Mutating a minibinder against a Conexibacter endonuclease domain-containing protein

The target is an endonuclease domain-containing protein from Conexibacter, possibly just one domain of it.

Target sequence: MVRHHELPRPQTNAIVHGREVDAWWPSARLAVELDGWQDHGTRRAFQRDREKANSLAERGVTLLRFTHHDTVDRPAAVAGQISRMLERAASS

Starting minibinder: MKKEVKRIKKEVYKLLDDEDDEFNEDKWRILLEMIKNSTNPRFKRIRRIVEFALKQDDEDEAELLGLILILILKKIFRAR

Here is the predicted structure of the unmutated complex.
Amino acid sequence: MVRHHELPRPQTNAIVHGREVDAWWPSARLAVELDGWQDHGTRRAFQRDREKANSLAERGVTLLRFTHHDTVDRPAAVAGQISRMLERAASS
Amino acid sequence: MKKEVKRIKKEVYKLLDDEDDEFNEDKWRILLEMIKNSTNPRFKRIRRIVEFALKQDDEDEAELLGLILILILKKIFRAR
Repeated sequence: MVRHHELPRPQTNAIVHGREVDAWWPSARLAVELDGWQDHGTRRAFQRDREKANSLAERGVTLLRFTHHDTVDRPAAVAGQISRMLERAASS
Repeated sequence: MKKEVKRIKKEVYKLLDDEDDEFNEDKWRILLEMIKNSTNPRFKRIRRIVEFALKQDDEDEAELLGLILILILKKIFRAR
């Protein structure tokens, strides 16, 4: 399928329902976070991450989380997943 | 922070201030030239992603890879 549509621009470092995310596409209700570029998570940080994801899901927000391994080793897969989510939202 | 890292950070800030919503190949090639010989592990990783992005013929793929690079750079340099 050939597309000539411009990709929507995300808001970076956005606050979505009180939670900070790295990228936010309001029209697609899609949030993206890139993890692993800083400290190890503690058990408490894991609990907060799960609470954030659940809270956003309750509000109809899709949250995709990618590690630095995902972005460095599989950049096409990361881009493809985001692209498919954006295309899905545009066709609804 | 070494002099090379400071210089690269400055160039990254220029990329992050770009209001162009499209992948900017010229700016990424300038960054690539600056980091191509770096031994810094993070810049080696960034180089791999930049090189992959510049090889893509699909404009949408290249734009998303450019966005991913911007997000990574913001995390590394703690830019807003």

All the structures and binding effects described here come from computation, not from measurement.

1. D60M/I68Y/L71R is predicted to greatly destabilize the complex, and no reliable binding pose emerges. In the starting binder, all three positions lie on helix 4: Asp60 touches the target's Leu7, Ile68 sits against its Thr71, Val78 and Ala79, and Leu71 meets its Thr12, Ala23 and Leu34. A bulky tyrosine and a charged arginine may both fit poorly on this largely nonpolar surface. The starting design stays.

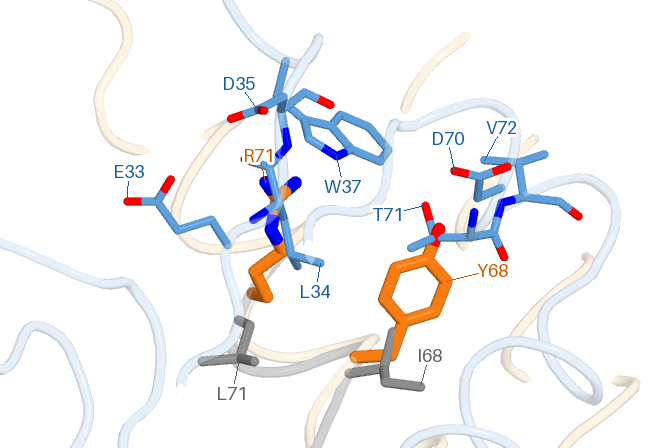
I68Y and L71R, laid onto the earlier design's pose near target Leu34, Trp37 and Thr71, with old side chains in gray, new ones in orange and target residues in blue. Here and below, any dashes link polar atoms that lie close in one sampled model; some don't hold up in repeat predictions, and the text doesn't count them.

2. E22D/F52I/L71V is predicted to leave the complex about as stable as before. Binder position 22 has no lasting contact either way. Ile52 keeps the target's Pro75 but lets go of Ala76, while Val71 trades the target's Thr12 and Ala23 for Asp22 and holds on to Leu34. Somewhat smaller hydrophobic side chains seem tolerable at both sites, but the starting design remains the best so far.

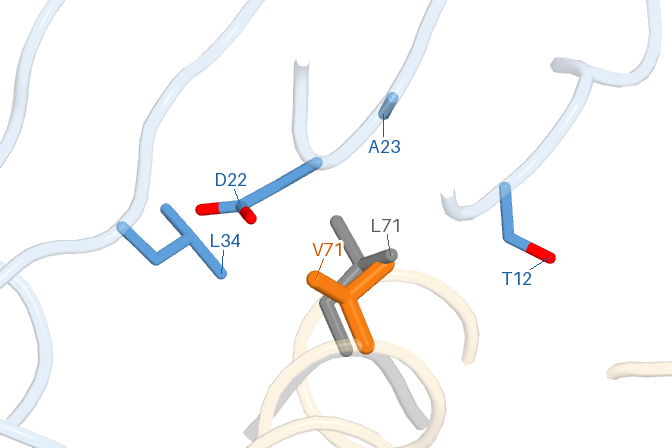
L71V beside target Thr12, Asp22, Ala23 and Leu34.

3. L31I/L71I/K74R is predicted to stabilize the complex. Binder residue 31, on helix 2, stays out of the interface. Ile71 settles against the target's Asp22 and Leu34, and Arg74 preserves the lysine's hydrogen bond to target Thr12. Nearby, the binder's Ile68 moves from Val78 and Ala79 to Leu34, and its Leu64 picks up Ile82. Helix 4 may be better seated, though valine made the same contacts at 71 without a gain. All three mutations carry forward.

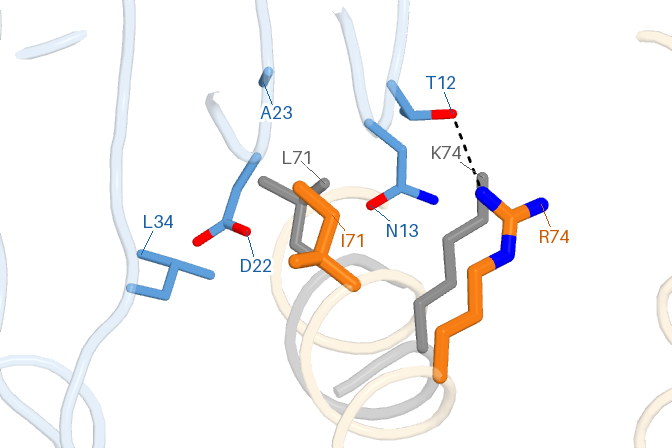
L71I and K74R with target Thr12, Asn13, Asp22 and Leu34.

4. With E61D/I72F/R78A, the complex is predicted to be strongly destabilized, and the binder cannot be placed with confidence. Its Glu61 and Arg78 only graze the target, whereas Ile72 rests against target Leu34 and Trp37. That makes the phenylalanine the likeliest suspect, since a rigid ring may not fit the space an isoleucine fills. The mutations are dropped.

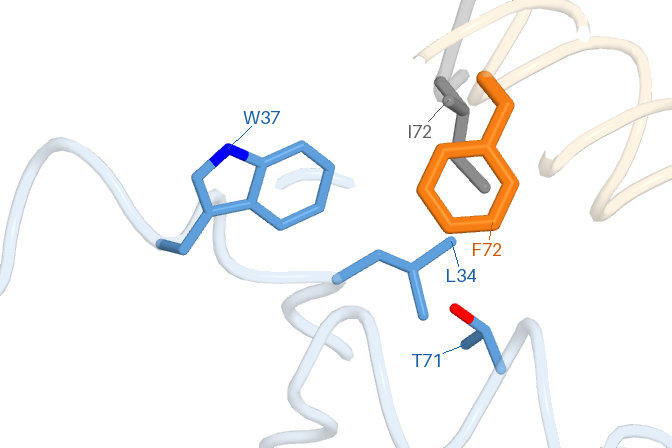
I72F next to target Leu34, Trp37 and Thr71.

5. E63F/L67F/K75F is also predicted to destabilize the complex severely, leaving no dependable pose. In the best design so far, Lys75 forms a salt bridge with the target's Asp22 and a hydrogen bond to the backbone of its Leu34, and a phenylalanine side chain can do neither. The other rings replace the binder's Glu63, against target Leu7, and Leu67, against target Pro10 and Trp25, so crowding could add to the damage.

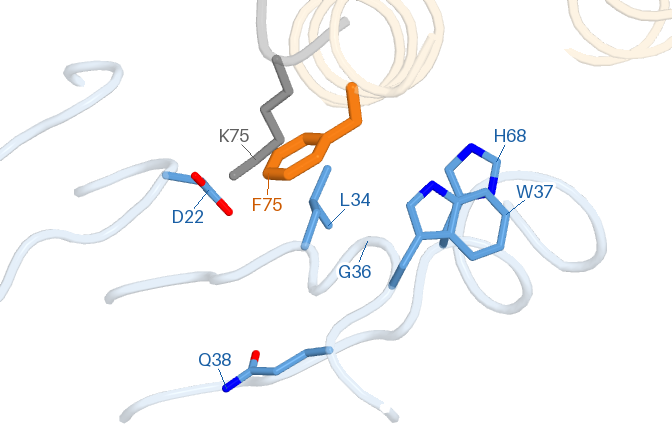
K75F among target Asp22, Leu34, Trp37 and Gln38.

6. For E61L/L65A/I72L, the prediction is a much less stable complex. The binder's Leu61 now rests on the target's Ala76 and Ala79, and Leu72 keeps the isoleucine's partners, Leu34 and Trp37. Alanine at 65, however, no longer reaches the target's Pro75 and Ala79. Losing that hydrophobic contact is a plausible cause, and the new packing at 61 does not rescue the design.

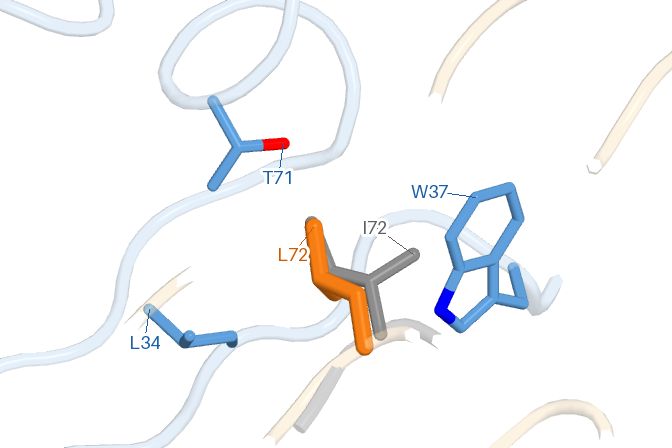
I72L against target Leu34 and Trp37, with Thr71 nearby.

7. R42V/R48H/L65F is predicted to destabilize the complex by a wide margin. On binder helix 3, Val42 loses the arginine's light touch on target Trp37 and Asp39, while His48 still meets Val72. Phe65 contacts the same Pro75 and Ala79 as the leucine, and the neighboring binder Leu64 slips off target Ser83. The ring may be wedging the helices apart, but these modest contact changes do not explain so large a loss.

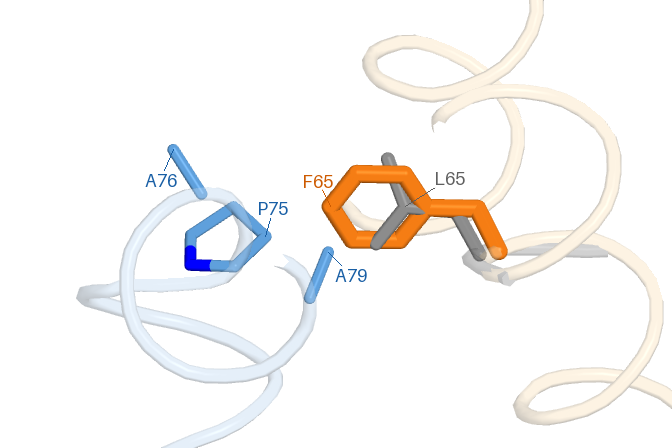
L65F facing target Pro75, Ala76 and Ala79.

8. D20N/E63V/L67D is predicted to destabilize the complex. The binder's Asp67 gains a salt bridge to the target's Arg9 and stays on Pro10, but gives up the leucine's contact with Trp25. Val63 shifts from target Leu7 to Arg9, and Asn20 loses a faint contact with that arginine. An exposed salt bridge often repays little, and here it may not cover the lost packing against the tryptophan.

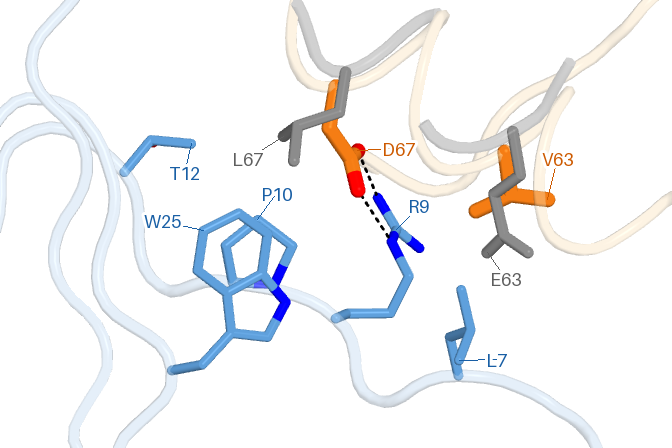
L67D and E63V near target Leu7, Arg9, Pro10 and Trp25.

9. A less stable complex is likewise predicted for E22R/R45K/L64F. The binder's Phe64 keeps target Leu7, Ala79 and Ile82 but loses Ser83, and its neighbors loosen: Asp60 leaves Leu7 and Leu65 leaves Ala79. This suggests that the ring takes up too much room. Lys45 retains the hydrogen bond to target His68 but drops Val72, and Arg22 merely brushes the similarly charged target Arg9.

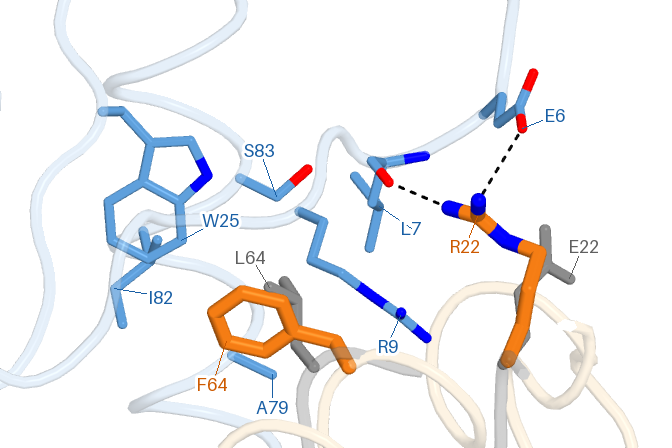
L64F and E22R with target Leu7, Arg9, Ala79, Ile82 and Ser83.

10. E22P/E63H/L67R is predicted to destabilize the complex as well. Like the aspartate before it, the binder's Arg67 loses target Trp25, and it also brings a positive charge close to target Arg9. His63 gives up the contact with Leu7, and Pro22 stays clear of the target. With either charge at 67 appearing in a poorer design, the position probably needs nonpolar packing more than electrostatics.

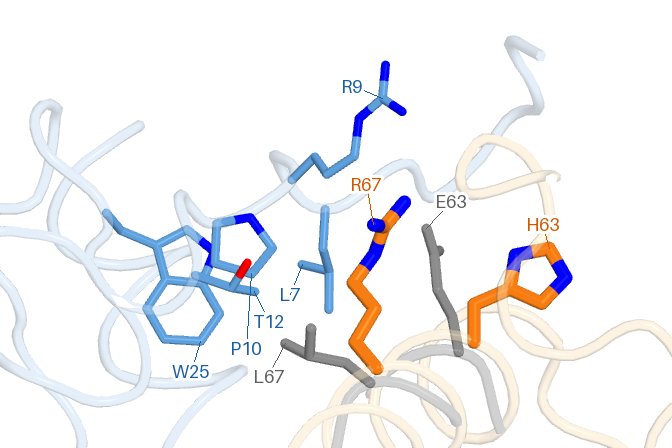
L67R and E63H near target Leu7, Arg9, Pro10 and Trp25.

11. I46K/E61Y/L67V is predicted to destabilize the complex drastically, with no trustworthy pose. The binder's Ile46 had rested on target Trp37, and lysine introduces a charge there. Valine at 67 may be too short to span target Pro10 and Trp25, while tyrosine adds bulk where Glu61 skimmed Ala76 and Ala79. Any of these could be responsible, and design 3 remains the best so far.

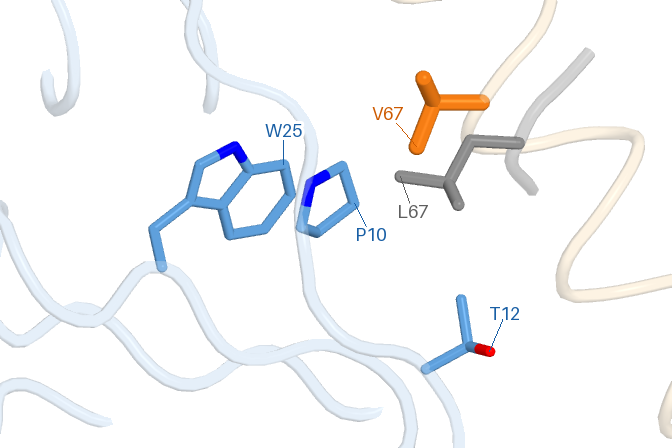
L67V beside target Pro10, Thr12 and Trp25.

12. R45Q/R48K/I72L is predicted to stabilize the complex. The binder's Gln45 keeps the hydrogen bond to target His68 and the contact with Val72, and adds a hydrogen bond to Trp37. Lys48 comes away from Val72, and Leu72 exchanges target Leu34 for Thr71 while staying on Trp37. The shorter, neutral glutamine may suit this spot, though its effect is not isolated. I72L also appeared in design 6, so the other mutations probably drove that loss. This becomes the best design so far.

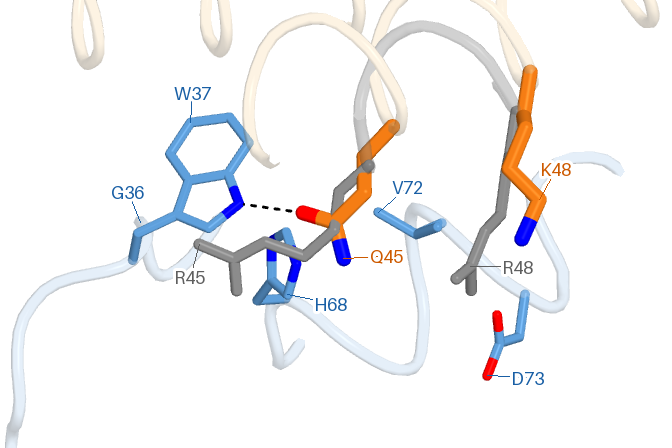
R45Q and R48K with target Trp37, His68, Val72 and Asp73.

13. R42I/I49Y/R74H is predicted to destabilize the complex. The binder's Ile42 still touches target Trp37, but the larger Tyr49 lies on Thr71 and Pro75 instead of Val72. His74 loses the hydrogen bond to target Thr12, although its backbone makes one to Asn13. Elsewhere, binder Gln45 loses its bond to Trp37 and Leu65 leaves Ala79. The new contacts seem a poor trade for those they displace.

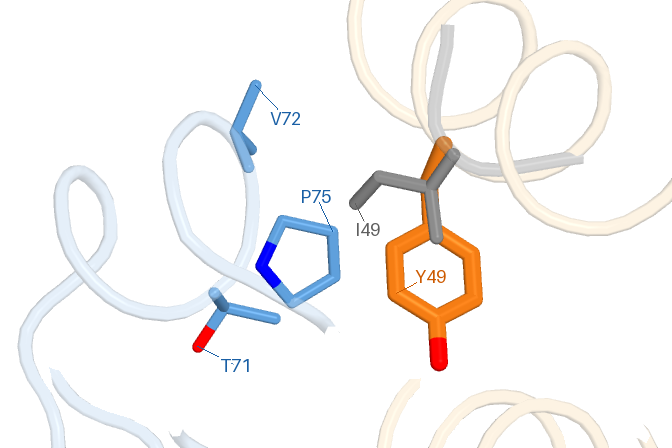
I49Y beside target Thr71, Val72 and Pro75.

14. E61R/I71A/I76F is predicted to destabilize the complex heavily, and the binder's position becomes uncertain. Alanine removes most of the side chain that Ile71 laid against the target's Asp22 and Leu34. Leucine, valine and isoleucine have all been accommodated there, so alanine may simply be too small. Phenylalanine also enlarges binder residue 76 beside target Trp37, and Arg61 reverses a charge at the interface's edge, so the blame may be shared.

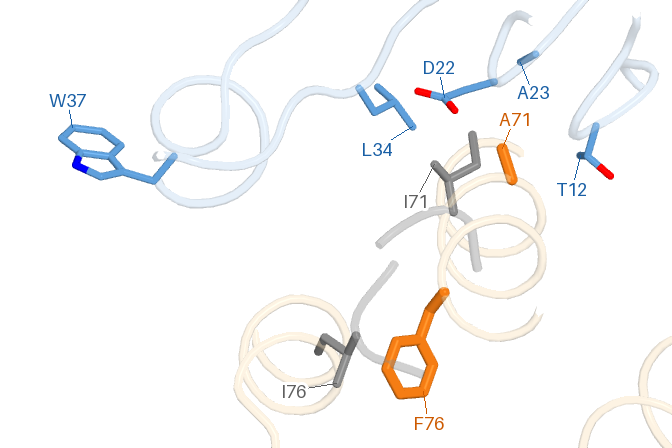
I71A and I76F with target Asp22, Leu34 and Trp37.

15. For E19G/D60V/A62K, the prediction is a more stable complex. The binder's Val60 gives up a contact with target His4 and keeps Leu7, a more natural partner for a small nonpolar side chain than for aspartate. Gly19 loses a backbone hydrogen bond to target Arg9, and Lys62 makes no lasting contact. With no contacts gained, the cause is unclear, though removing a charge from beside Leu7 could help. All three mutations are kept.

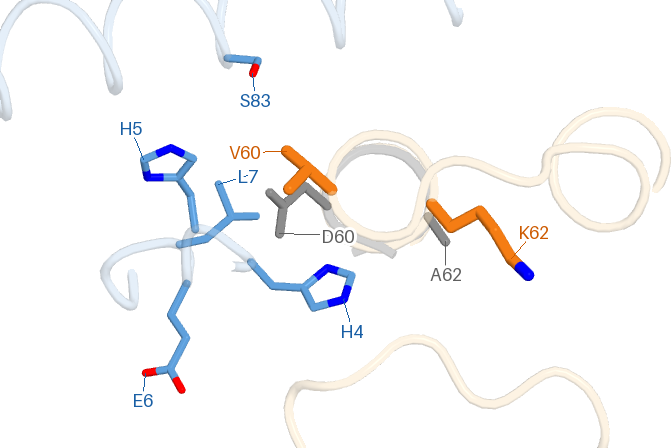
D60V and A62K with target His4, Leu7 and Ser83.

16. E25N/L65S/I68L is predicted to destabilize the complex sharply. Binder residue 25 lies outside the interface, but the small, polar Ser65 loses the target's Pro75 and Ala79, much as alanine did. Leu68 keeps target Leu34 and Val78 while losing Ala79. The whole binder shifts, and the salt bridge between its Asp21 and target Arg9 breaks. The packing around Ala79 may be what holds helix 4 in place.

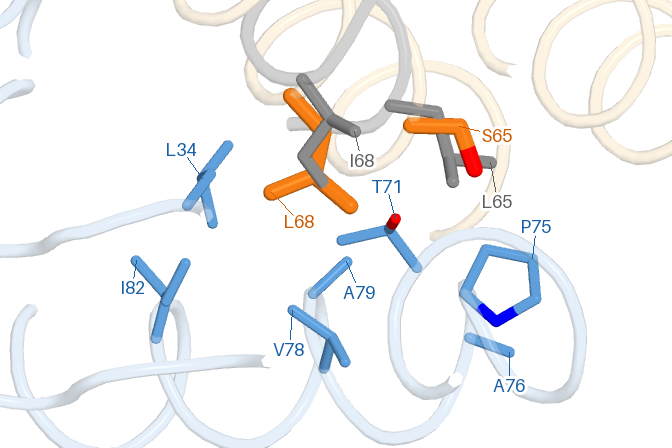
I68L and L65S with target Leu34, Pro75, Val78 and Ala79.

17. R42K/Q45L/L64Y is predicted to make the complex less stable. The binder's Lys42 stays on target Trp37, but Leu45, which rests on Gly36 and Val72, cannot make the glutamine's hydrogen bond to that tryptophan. Tyr64 reaches target Leu86 and loses Ile82. A salt bridge that binder Lys48 makes with target Asp73 in the best design so far also disappears. As with phenylalanine, a ring at 64 may disturb the surrounding fit.

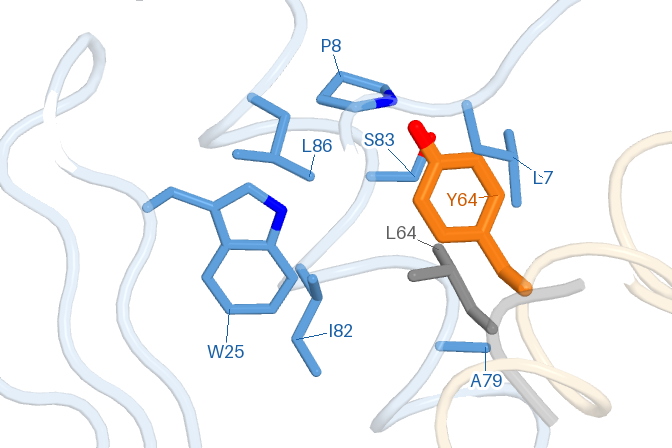
L64Y among target Leu7, Ala79, Ile82, Ser83 and Leu86.

18. With R42V/E63V/I68F, the complex is predicted to be greatly destabilized, and no convincing pose remains. The valines replace binder residues that touch target Trp37 and Leu7, and each has appeared before in a poorer design that still held a pose. Phe68 is therefore the leading suspect. Like tyrosine, it may be too bulky for the isoleucine's place among the target's Leu34, Val78 and Ala79.

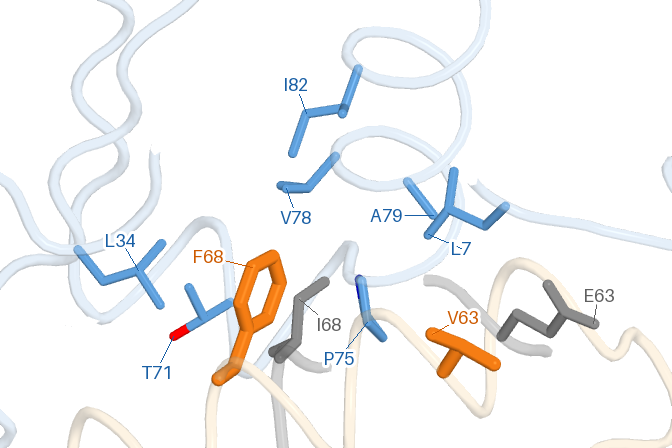
I68F and E63V with target Leu7, Leu34, Val78 and Ala79.

19. G19A/V60F/L72T is predicted to destabilize the complex substantially. The binder's Phe60 spreads over target Arg3, Glu6, Leu7, Pro8 and Ser83, but the smaller, polar Thr72 loses Trp37 and Thr71, and Ala19 no longer brushes Arg9. Binder helix 3 loosens too, losing the bond from Gln45 to Trp37, the salt bridge from Lys48 to Asp73 and the contact of Ile49 with Val72. Extra contact at the edge apparently cannot replace the packing around Trp37.

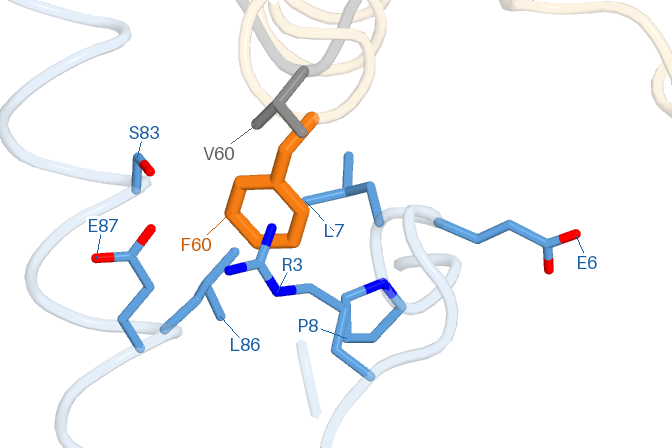
V60F with target Arg3, Glu6, Leu7, Pro8 and Ser83.

The best design overall is design 15, which carries E19G/L31I/R45Q/R48K/D60V/A62K/L71I/I72L/K74R. It is predicted to form a far more stable complex than the starting binder, with a confidently modelled interface.

Final sequence: MKKEVKRIKKEVYKLLDDGDDEFNEDKWRIILEMIKNSTNPRFKQIRKIVEFALKQDDEVEKELLGLILIILLRKIFRAR

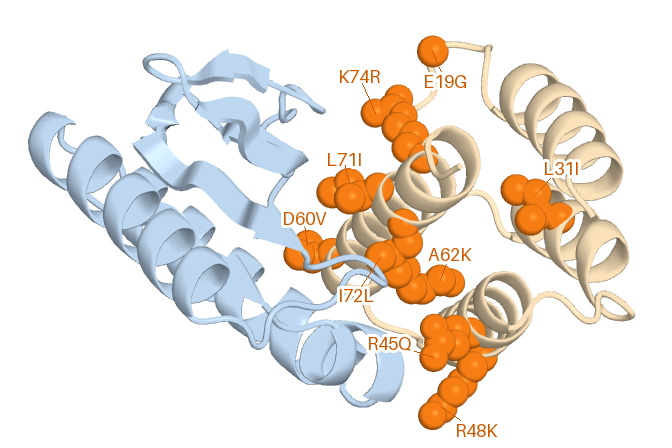
The final complex, with the target in pale blue, the binder in pale orange and the side chains that differ from the start as orange spheres.

What the predictions favor against this target is a row of medium-sized aliphatic side chains along binder helix 4. Leu64, Leu65 and Ile68 surround the target's Ala79, reaching Leu7, Leu34, Pro75, Val78 and Ile82 between them. Binder Leu67 covers target Pro10 and Trp25, Ile71 meets Leu34, and Leu72 and Ile76 lie against Trp37. At the edges, binder Val60 rests on target Leu7, while Ile49 and Phe52 of helix 3 cover Val72, Pro75 and Ala76.

Around this core, the predictions favor polar groups with definite partners. The binder's Lys75 engages target Asp22 and the Leu34 backbone, Arg74 hydrogen-bonds to Thr12, and Gln45 to Trp37. Salt bridges join binder Asp21 to target Arg9 and binder Lys48 to target Asp73.

The predictions argue against aromatic rings at binder positions 64, 65, 67, 68, 72 and 75, charges at 67 and 71, and very small or polar side chains at 65, 71 and 72. Every design tested changed several residues together, so these are patterns rather than isolated effects. They favor keeping the core close to its original size and chemistry, and adjusting shape and polarity in small steps.